# Fitting a minibinder to a bacterial DinB family protein

The surface this binder covers is a largely hydrophobic patch on a bacterial DinB family protein, formed by one face of a helix and a neighboring strand and loop. The binder, a helical miniprotein of 70 residues, lays its first two helices across it. All structures and binding outcomes here are computed, not measured.

Target sequence: MASPQTPLELIAGQLDWANTNINNNLDFIPDDKLDWKPAPEAKSVLEIINHAAATVNMFTLVAAGKPQTQLVPVTNREDAKALVTQIVGAHKEAIKNLDPSELGKMVELPIGPAPLSMVAGIPVVELVNHHGQITYIQTLLGDTQSHLVLG

Starting binder: MTLPERVVERMVRNFKRFLRKYGDLVRDEFIEMMLEIVRALARSSGVPPEEAVEELYRRLLEVVREVKSQ

Modelled complex:
Amino acid sequence: MASPQTPLELIAGQLDWANTNINNNLDFIPDDKLDWKPAPEAKSVLEIINHAAATVNMFTLVAAGKPQTQLVPVTNREDAKALVTQIVGAHKEAIKNLDPSELGKMVELPIGPAPLSMVAGIPVVELVNHHGQITYIQTLLGDTQSHLVLG
Amino acid sequence: MTLPERVVERMVRNFKRFLRKYGDLVRDEFIEMMLEIVRALARSSGVPPEEAVEELYRRLLEVVREVKSQ
């Protein structure tokens, strides 16, 4: 019987899955639609990417205490792909060095304390949620095919 | 009618502590998150949401200025 994944190993794999699928789906949004908003209060694909990257960057800093540079909003597909890959890589590196015995330790957030295990994992939730928003925009633009990469 | 002062004070106090620890690196992301939480809380409490958001934002900006002056 294979050894179970640790929580940190699971998070890292899920981040890789999210990065792969966001990067793939970006190729199916036309260049001239990367900044298209489905409705006045909705985010474009580029706005979604910039928001998601900033949020992940924040949780990387909180989880690991390492300084992060302020992110510059991206304005094109290739920079968007690189940004998602960058923030996924940074978060994976940050959590790889966490002491597993400290995963229950409470970390301060502006909204209140949360366990380190939760803070380490929130970027997965963030990226998967926003991947879903990107695929929905793809559908609104007329591409109804799944471009999901399963492996 | 406004949100309970103790709830708002706790949010502001937690933000101040966070800002002192991490500086400006993620300030805007945390402000956005806190405003969305207050908007949702105001809606569920029957409090005018945009008034609650404006009040919290004003207080968060005061904290930013206070921390920068120290």

Each variant makes one edit to the running best, initially the starting binder.

## The outer surface and the rim near target Leu61

What does aspartate in place of Glu55, on binder helix 3, do?

Result: The edit is predicted to be neutral and is not kept. Glu55 has no stable contact with the target. The variant cannot be placed reliably, so its contacts tell us nothing further.

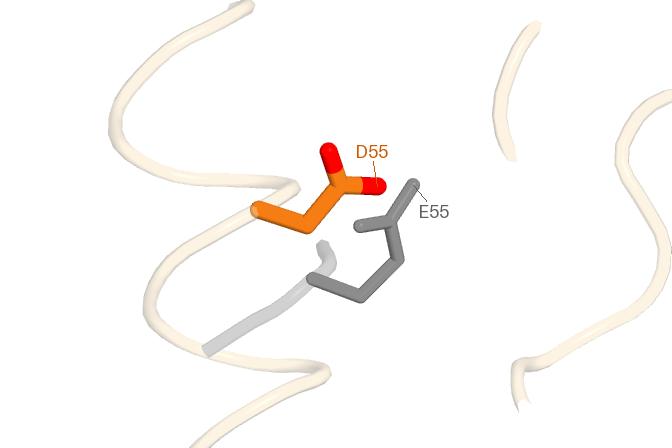
Aspartate in place of binder Glu55, with the old side chain gray and the new one orange; target residues, blue in close-ups, are too distant to appear. Only one of the repeated predictions is pictured each time, with dashes for its possible hydrogen bonds; only those that persist from model to model count as bonds in the text.

How does asparagine fare in place of Val26, on binder helix 2?

Result: Predicted affinity is about the same, and valine stays. Valine rests against target Met58 and Leu61, while the polar asparagine keeps only Leu61. Contacts also rearrange elsewhere, perhaps offsetting the loss.

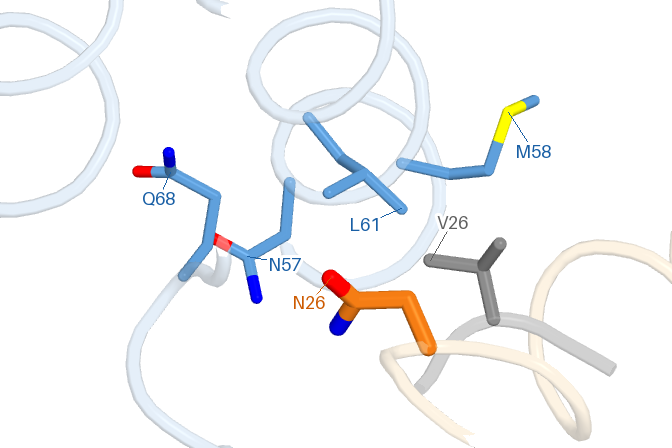
Asparagine in place of binder Val26, beside target Asn57, Met58, Leu61 and Gln68.

What about tryptophan in place of Tyr22, on binder helix 1?

Result: The predicted effect is negligible, so tyrosine remains. Its ring lies against target Leu61 and Val62. Another large aromatic might cover the same pair, but the variant's pose is too uncertain to say.

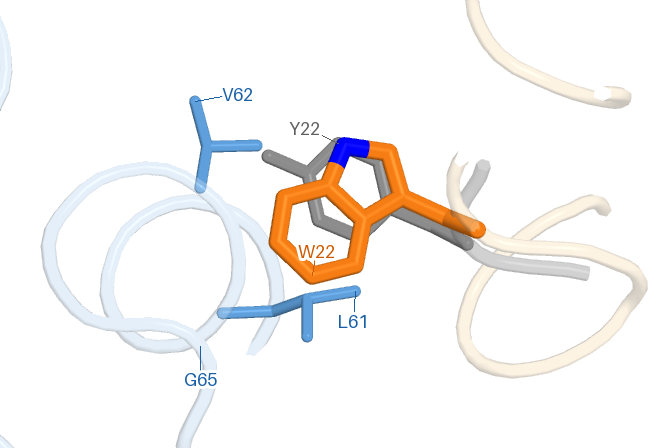
Tryptophan in place of binder Tyr22, near target Leu61, Val62 and Gly65.

## The middle of binder helix 2

What happens with methionine in place of binder Phe30?

Result: This variant is a better predicted binder and becomes the running best. Both side chains touch target Met58 and Pro110, but flexible methionine may fit between them more comfortably than a rigid ring. Elsewhere, binder Met33 reaches target Phe59, and binder Arg17 loses its salt bridge to target Glu108.

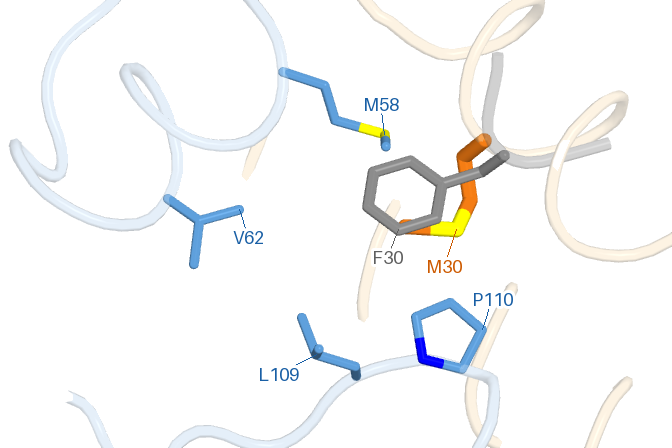
Methionine in place of binder Phe30, among target Met58, Val62, Leu109 and Pro110.

Does aspartate in place of binder Glu32 change anything?

Result: The edit is computed to be neutral and is set aside. Glutamate only grazes target His51, and the shorter aspartate has no lasting contact, so there was probably little to lose.

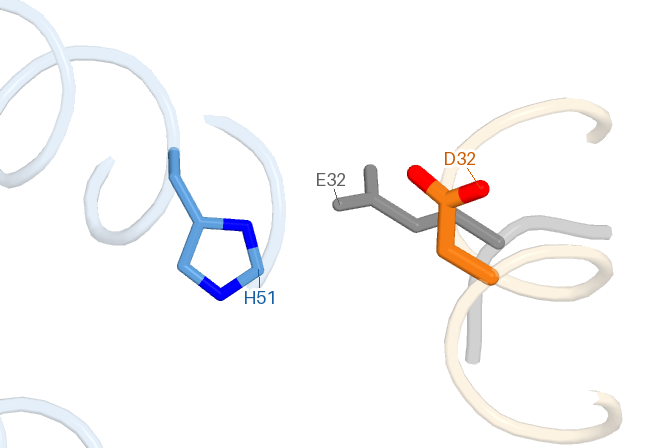
Aspartate in place of binder Glu32, near target His51.

And isoleucine in place of binder Met33?

Result: Predicted affinity rises, and Ile33 joins Met30 in the running best. Methionine touches target Met58 and Phe59, whereas isoleucine keeps only Phe59. Meanwhile, binder Glu29 gains a contact with target Met58 and a hydrogen bond to target Thr55. The shorter, branched side chain may let this part of the helix settle more snugly.

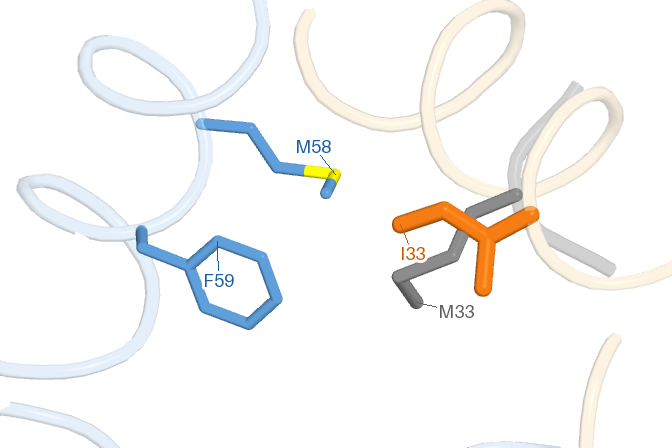
Isoleucine in place of binder Met33, beside target Met58 and Phe59.

## The target loop at Pro110 and Ile111

What comes of glutamine in place of Asn14, on binder helix 1?

Result: The edit is predicted to be strongly deleterious and is dropped. Asn14 sits against target Pro110. An extra methylene could crowd that spot, although the variant has no dependable pose to confirm this.

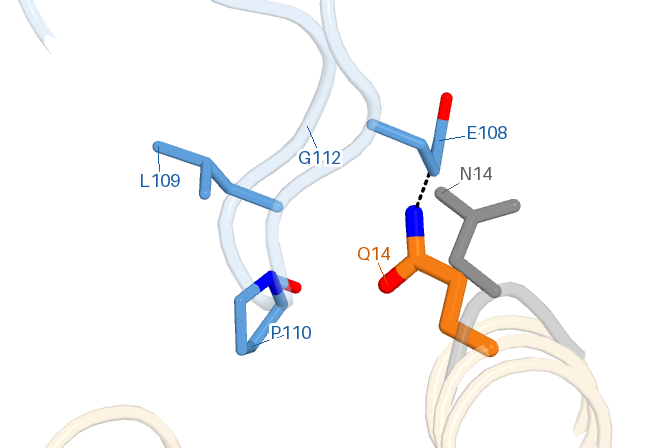
Glutamine in place of binder Asn14, near target Glu108, Leu109, Pro110 and Gly112.

How does alanine do in place of Ile37, on binder helix 2?

Result: It gives a poorer predicted binder, so isoleucine stays. Ile37 nestles against target Ile111, which alanine hardly reaches. Binder Ile33 and Met34 pick up contacts with that residue, but apparently cannot replace the lost hydrophobic bulk.

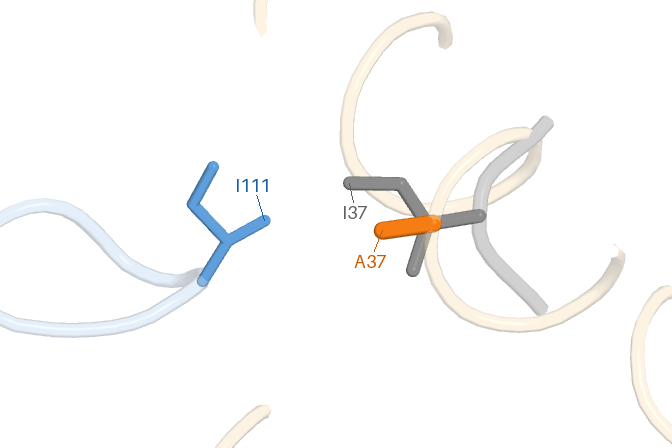
Alanine in place of binder Ile37, opposite target Ile111.

What about alanine in place of binder Asn14?

Result: Predicted affinity falls sharply, and asparagine is retained. Alanine only brushes target Glu108, Leu109 and Pro110, and the binder shifts. Binder Phe15 leaves target Pro110, while binder Glu29 trades target Thr55 and Met58 for a hydrogen bond to target Asn57. With both a longer and a shorter residue disfavored, this position seems to need asparagine's particular size and shape.

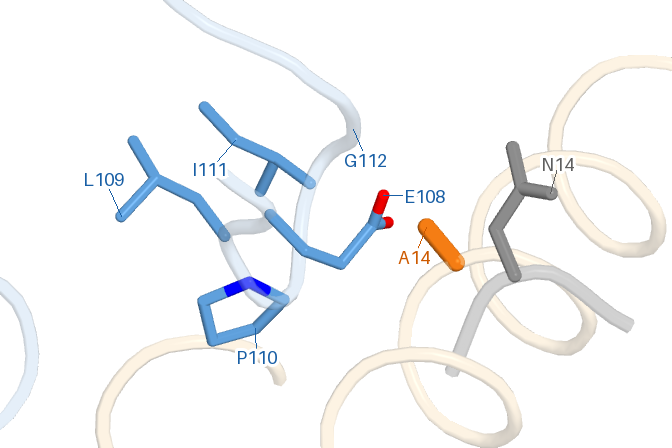
Alanine in place of binder Asn14, alongside target residues Glu108 through Gly112.

## Along the target helix

What does isoleucine in place of binder Glu32 do?

Result: Predicted affinity hardly moves, leaving the running best unchanged. Glutamate skims target Lys43 and His51, and isoleucine skims only His51. Such marginal contact may explain why the charge is dispensable in this design.

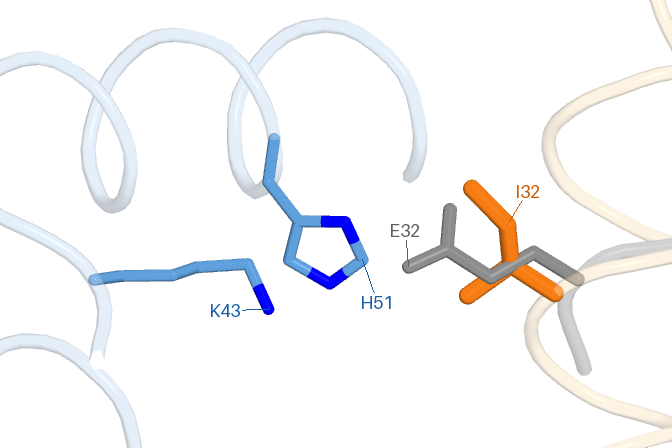
Isoleucine in place of binder Glu32, near target Lys43 and His51.

What if phenylalanine returns in place of binder Met30?

Result: The reversal is computed to be highly unfavorable, and methionine stays. Met30 spans target Met58 and Pro110, while the variant cannot be positioned with confidence. This agrees with the earlier preference for methionine, now with Ile33 present in the binder.

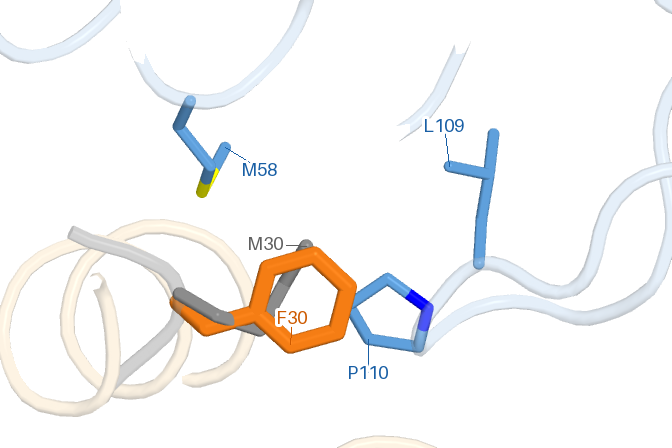
Phenylalanine in place of binder Met30, among target Met58, Leu109 and Pro110.

How about glutamate in place of Asp24, on binder helix 2?

Result: The predicted effect is negative, and the edit is discarded. Neither residue makes a persistent contact with the target, so the contacts do not explain the decline.

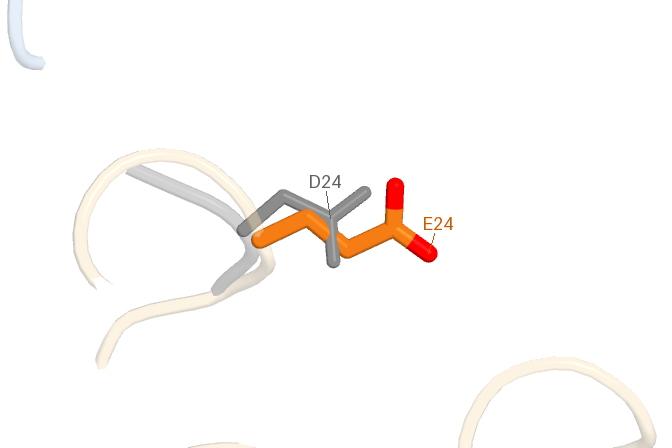
Glutamate in place of binder Asp24, with no target residue near enough to draw.

What happens with histidine in place of binder Tyr22?

Result: The variant is a much poorer predicted binder and is not kept. Its pose is uncertain, but a smaller, more polar ring plausibly covers target Leu61 and Val62 less well than tyrosine does.

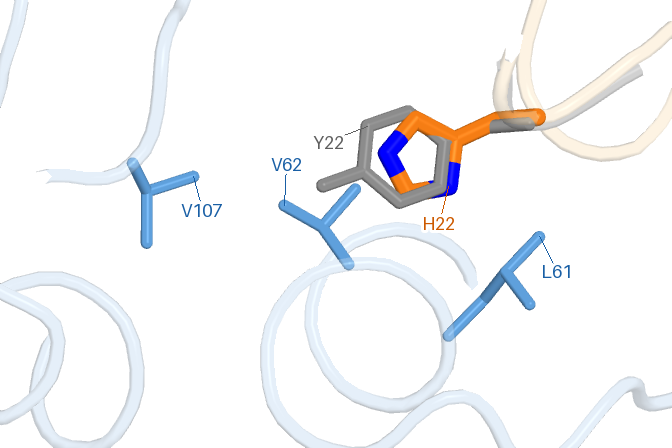
Histidine in place of binder Tyr22, overlaid on the earlier design's pose, with target Leu61, Val62 and Val107.

And lysine in place of binder Tyr22?

Result: Predicted affinity falls steeply, so tyrosine stays. No reliable pose emerges. Lysine offers a charged, flexible chain where tyrosine presents a broad ring to target Leu61 and Val62. Together with the tryptophan and histidine variants, this suggests a need for a large aromatic.

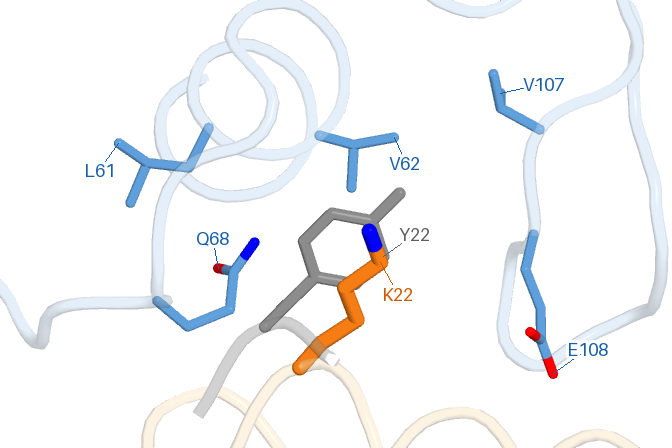
Lysine in place of binder Tyr22, near target Leu61, Val62, Gln68, Val107 and Glu108.

What comes of threonine in place of Glu29, on binder helix 2?

Result: The edit is predicted to be strongly beneficial, and Thr29 enters the running best. Glutamate touches target Ala54 and Met58 and hydrogen bonds to target Thr55. Threonine gives up that bond and sits directly against target Thr55 and Met58.

New contacts appear elsewhere too. Binder Phe18 reaches target Met58, binder Leu25 meets target Thr69, and binder Glu32 forms a salt bridge with target Lys43. A compact, uncharged residue may allow the two surfaces to close together.

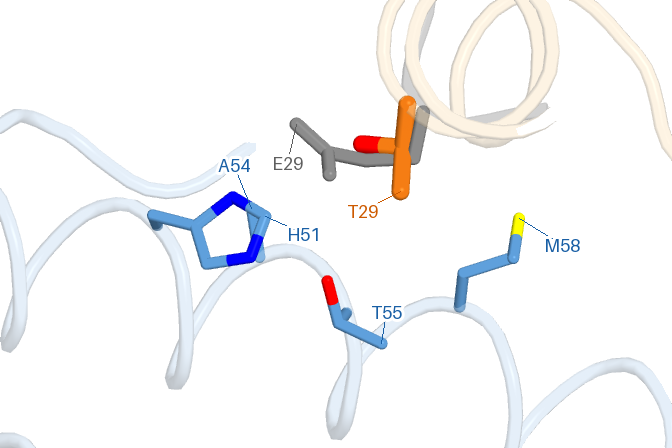
Threonine in place of binder Glu29, beside target His51, Ala54, Thr55 and Met58.

## Between the target's helix and strand

How does leucine fare in place of Phe18, on binder helix 1?

Result: The predicted effect is strongly negative, and phenylalanine remains. Its ring links Met58 and Val62 on the target helix with target Leu109 and Pro110. Leucine is also hydrophobic but may be too small to span them, though its placement is unresolved.

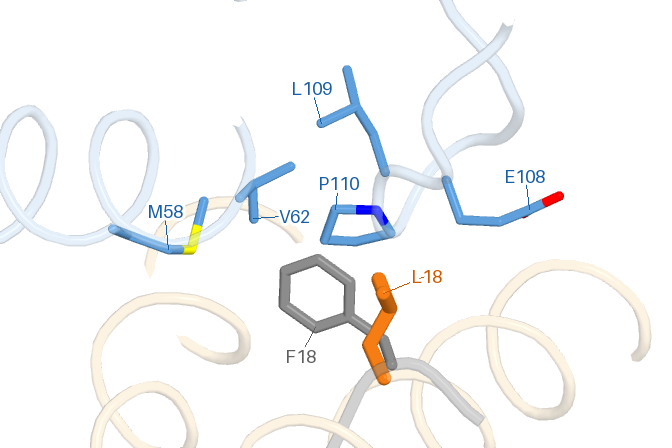
Leucine in place of binder Phe18, among target Met58, Val62, Glu108, Leu109 and Pro110.

## The whole interface

The overall best design carries threonine in place of Glu29, methionine in place of Phe30 and isoleucine in place of Met33. It is a far better predicted binder than the starting design, and its interface is modelled with confidence.

Final binder: MTLPERVVERMVRNFKRFLRKYGDLVRDTMIEIMLEIVRALARSSGVPPEEAVEELYRRLLEVVREVKSQ

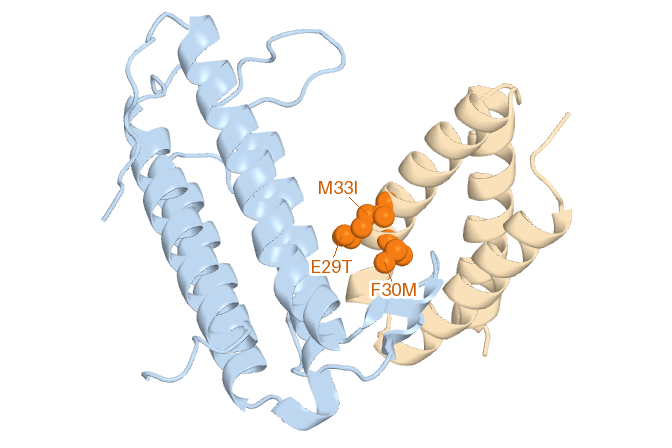
The final complex, with the target pale blue, the binder pale orange and the side chains that differ from the start as orange spheres.

The predictions favor close hydrophobic coverage of target Met58 and Pro110. On binder helix 1, that means phenylalanine at 18 and asparagine at 14, with a large aromatic at 22 over target Leu61 and Val62. On binder helix 2, they favor compact threonine at 29, flexible methionine at 30, isoleucine at 33, and enough hydrophobic bulk at 37 to reach target Ile111.

The binder's edges look more forgiving. Position 26 accepts asparagine, and position 32 accepts aspartate or isoleucine. Those edits, however, precede Thr29, and in the final design binder Glu32 has a salt bridge to target Lys43 and a hydrogen bond to target His51, so it may now matter more.

The predictions argue against shrinking binder Phe18 or Ile37, lengthening or trimming Asn14, putting histidine or lysine at 22, and restoring phenylalanine at 30. They also prefer aspartate to glutamate at binder position 24, a reminder that a residue without steady target contacts is not always free to change.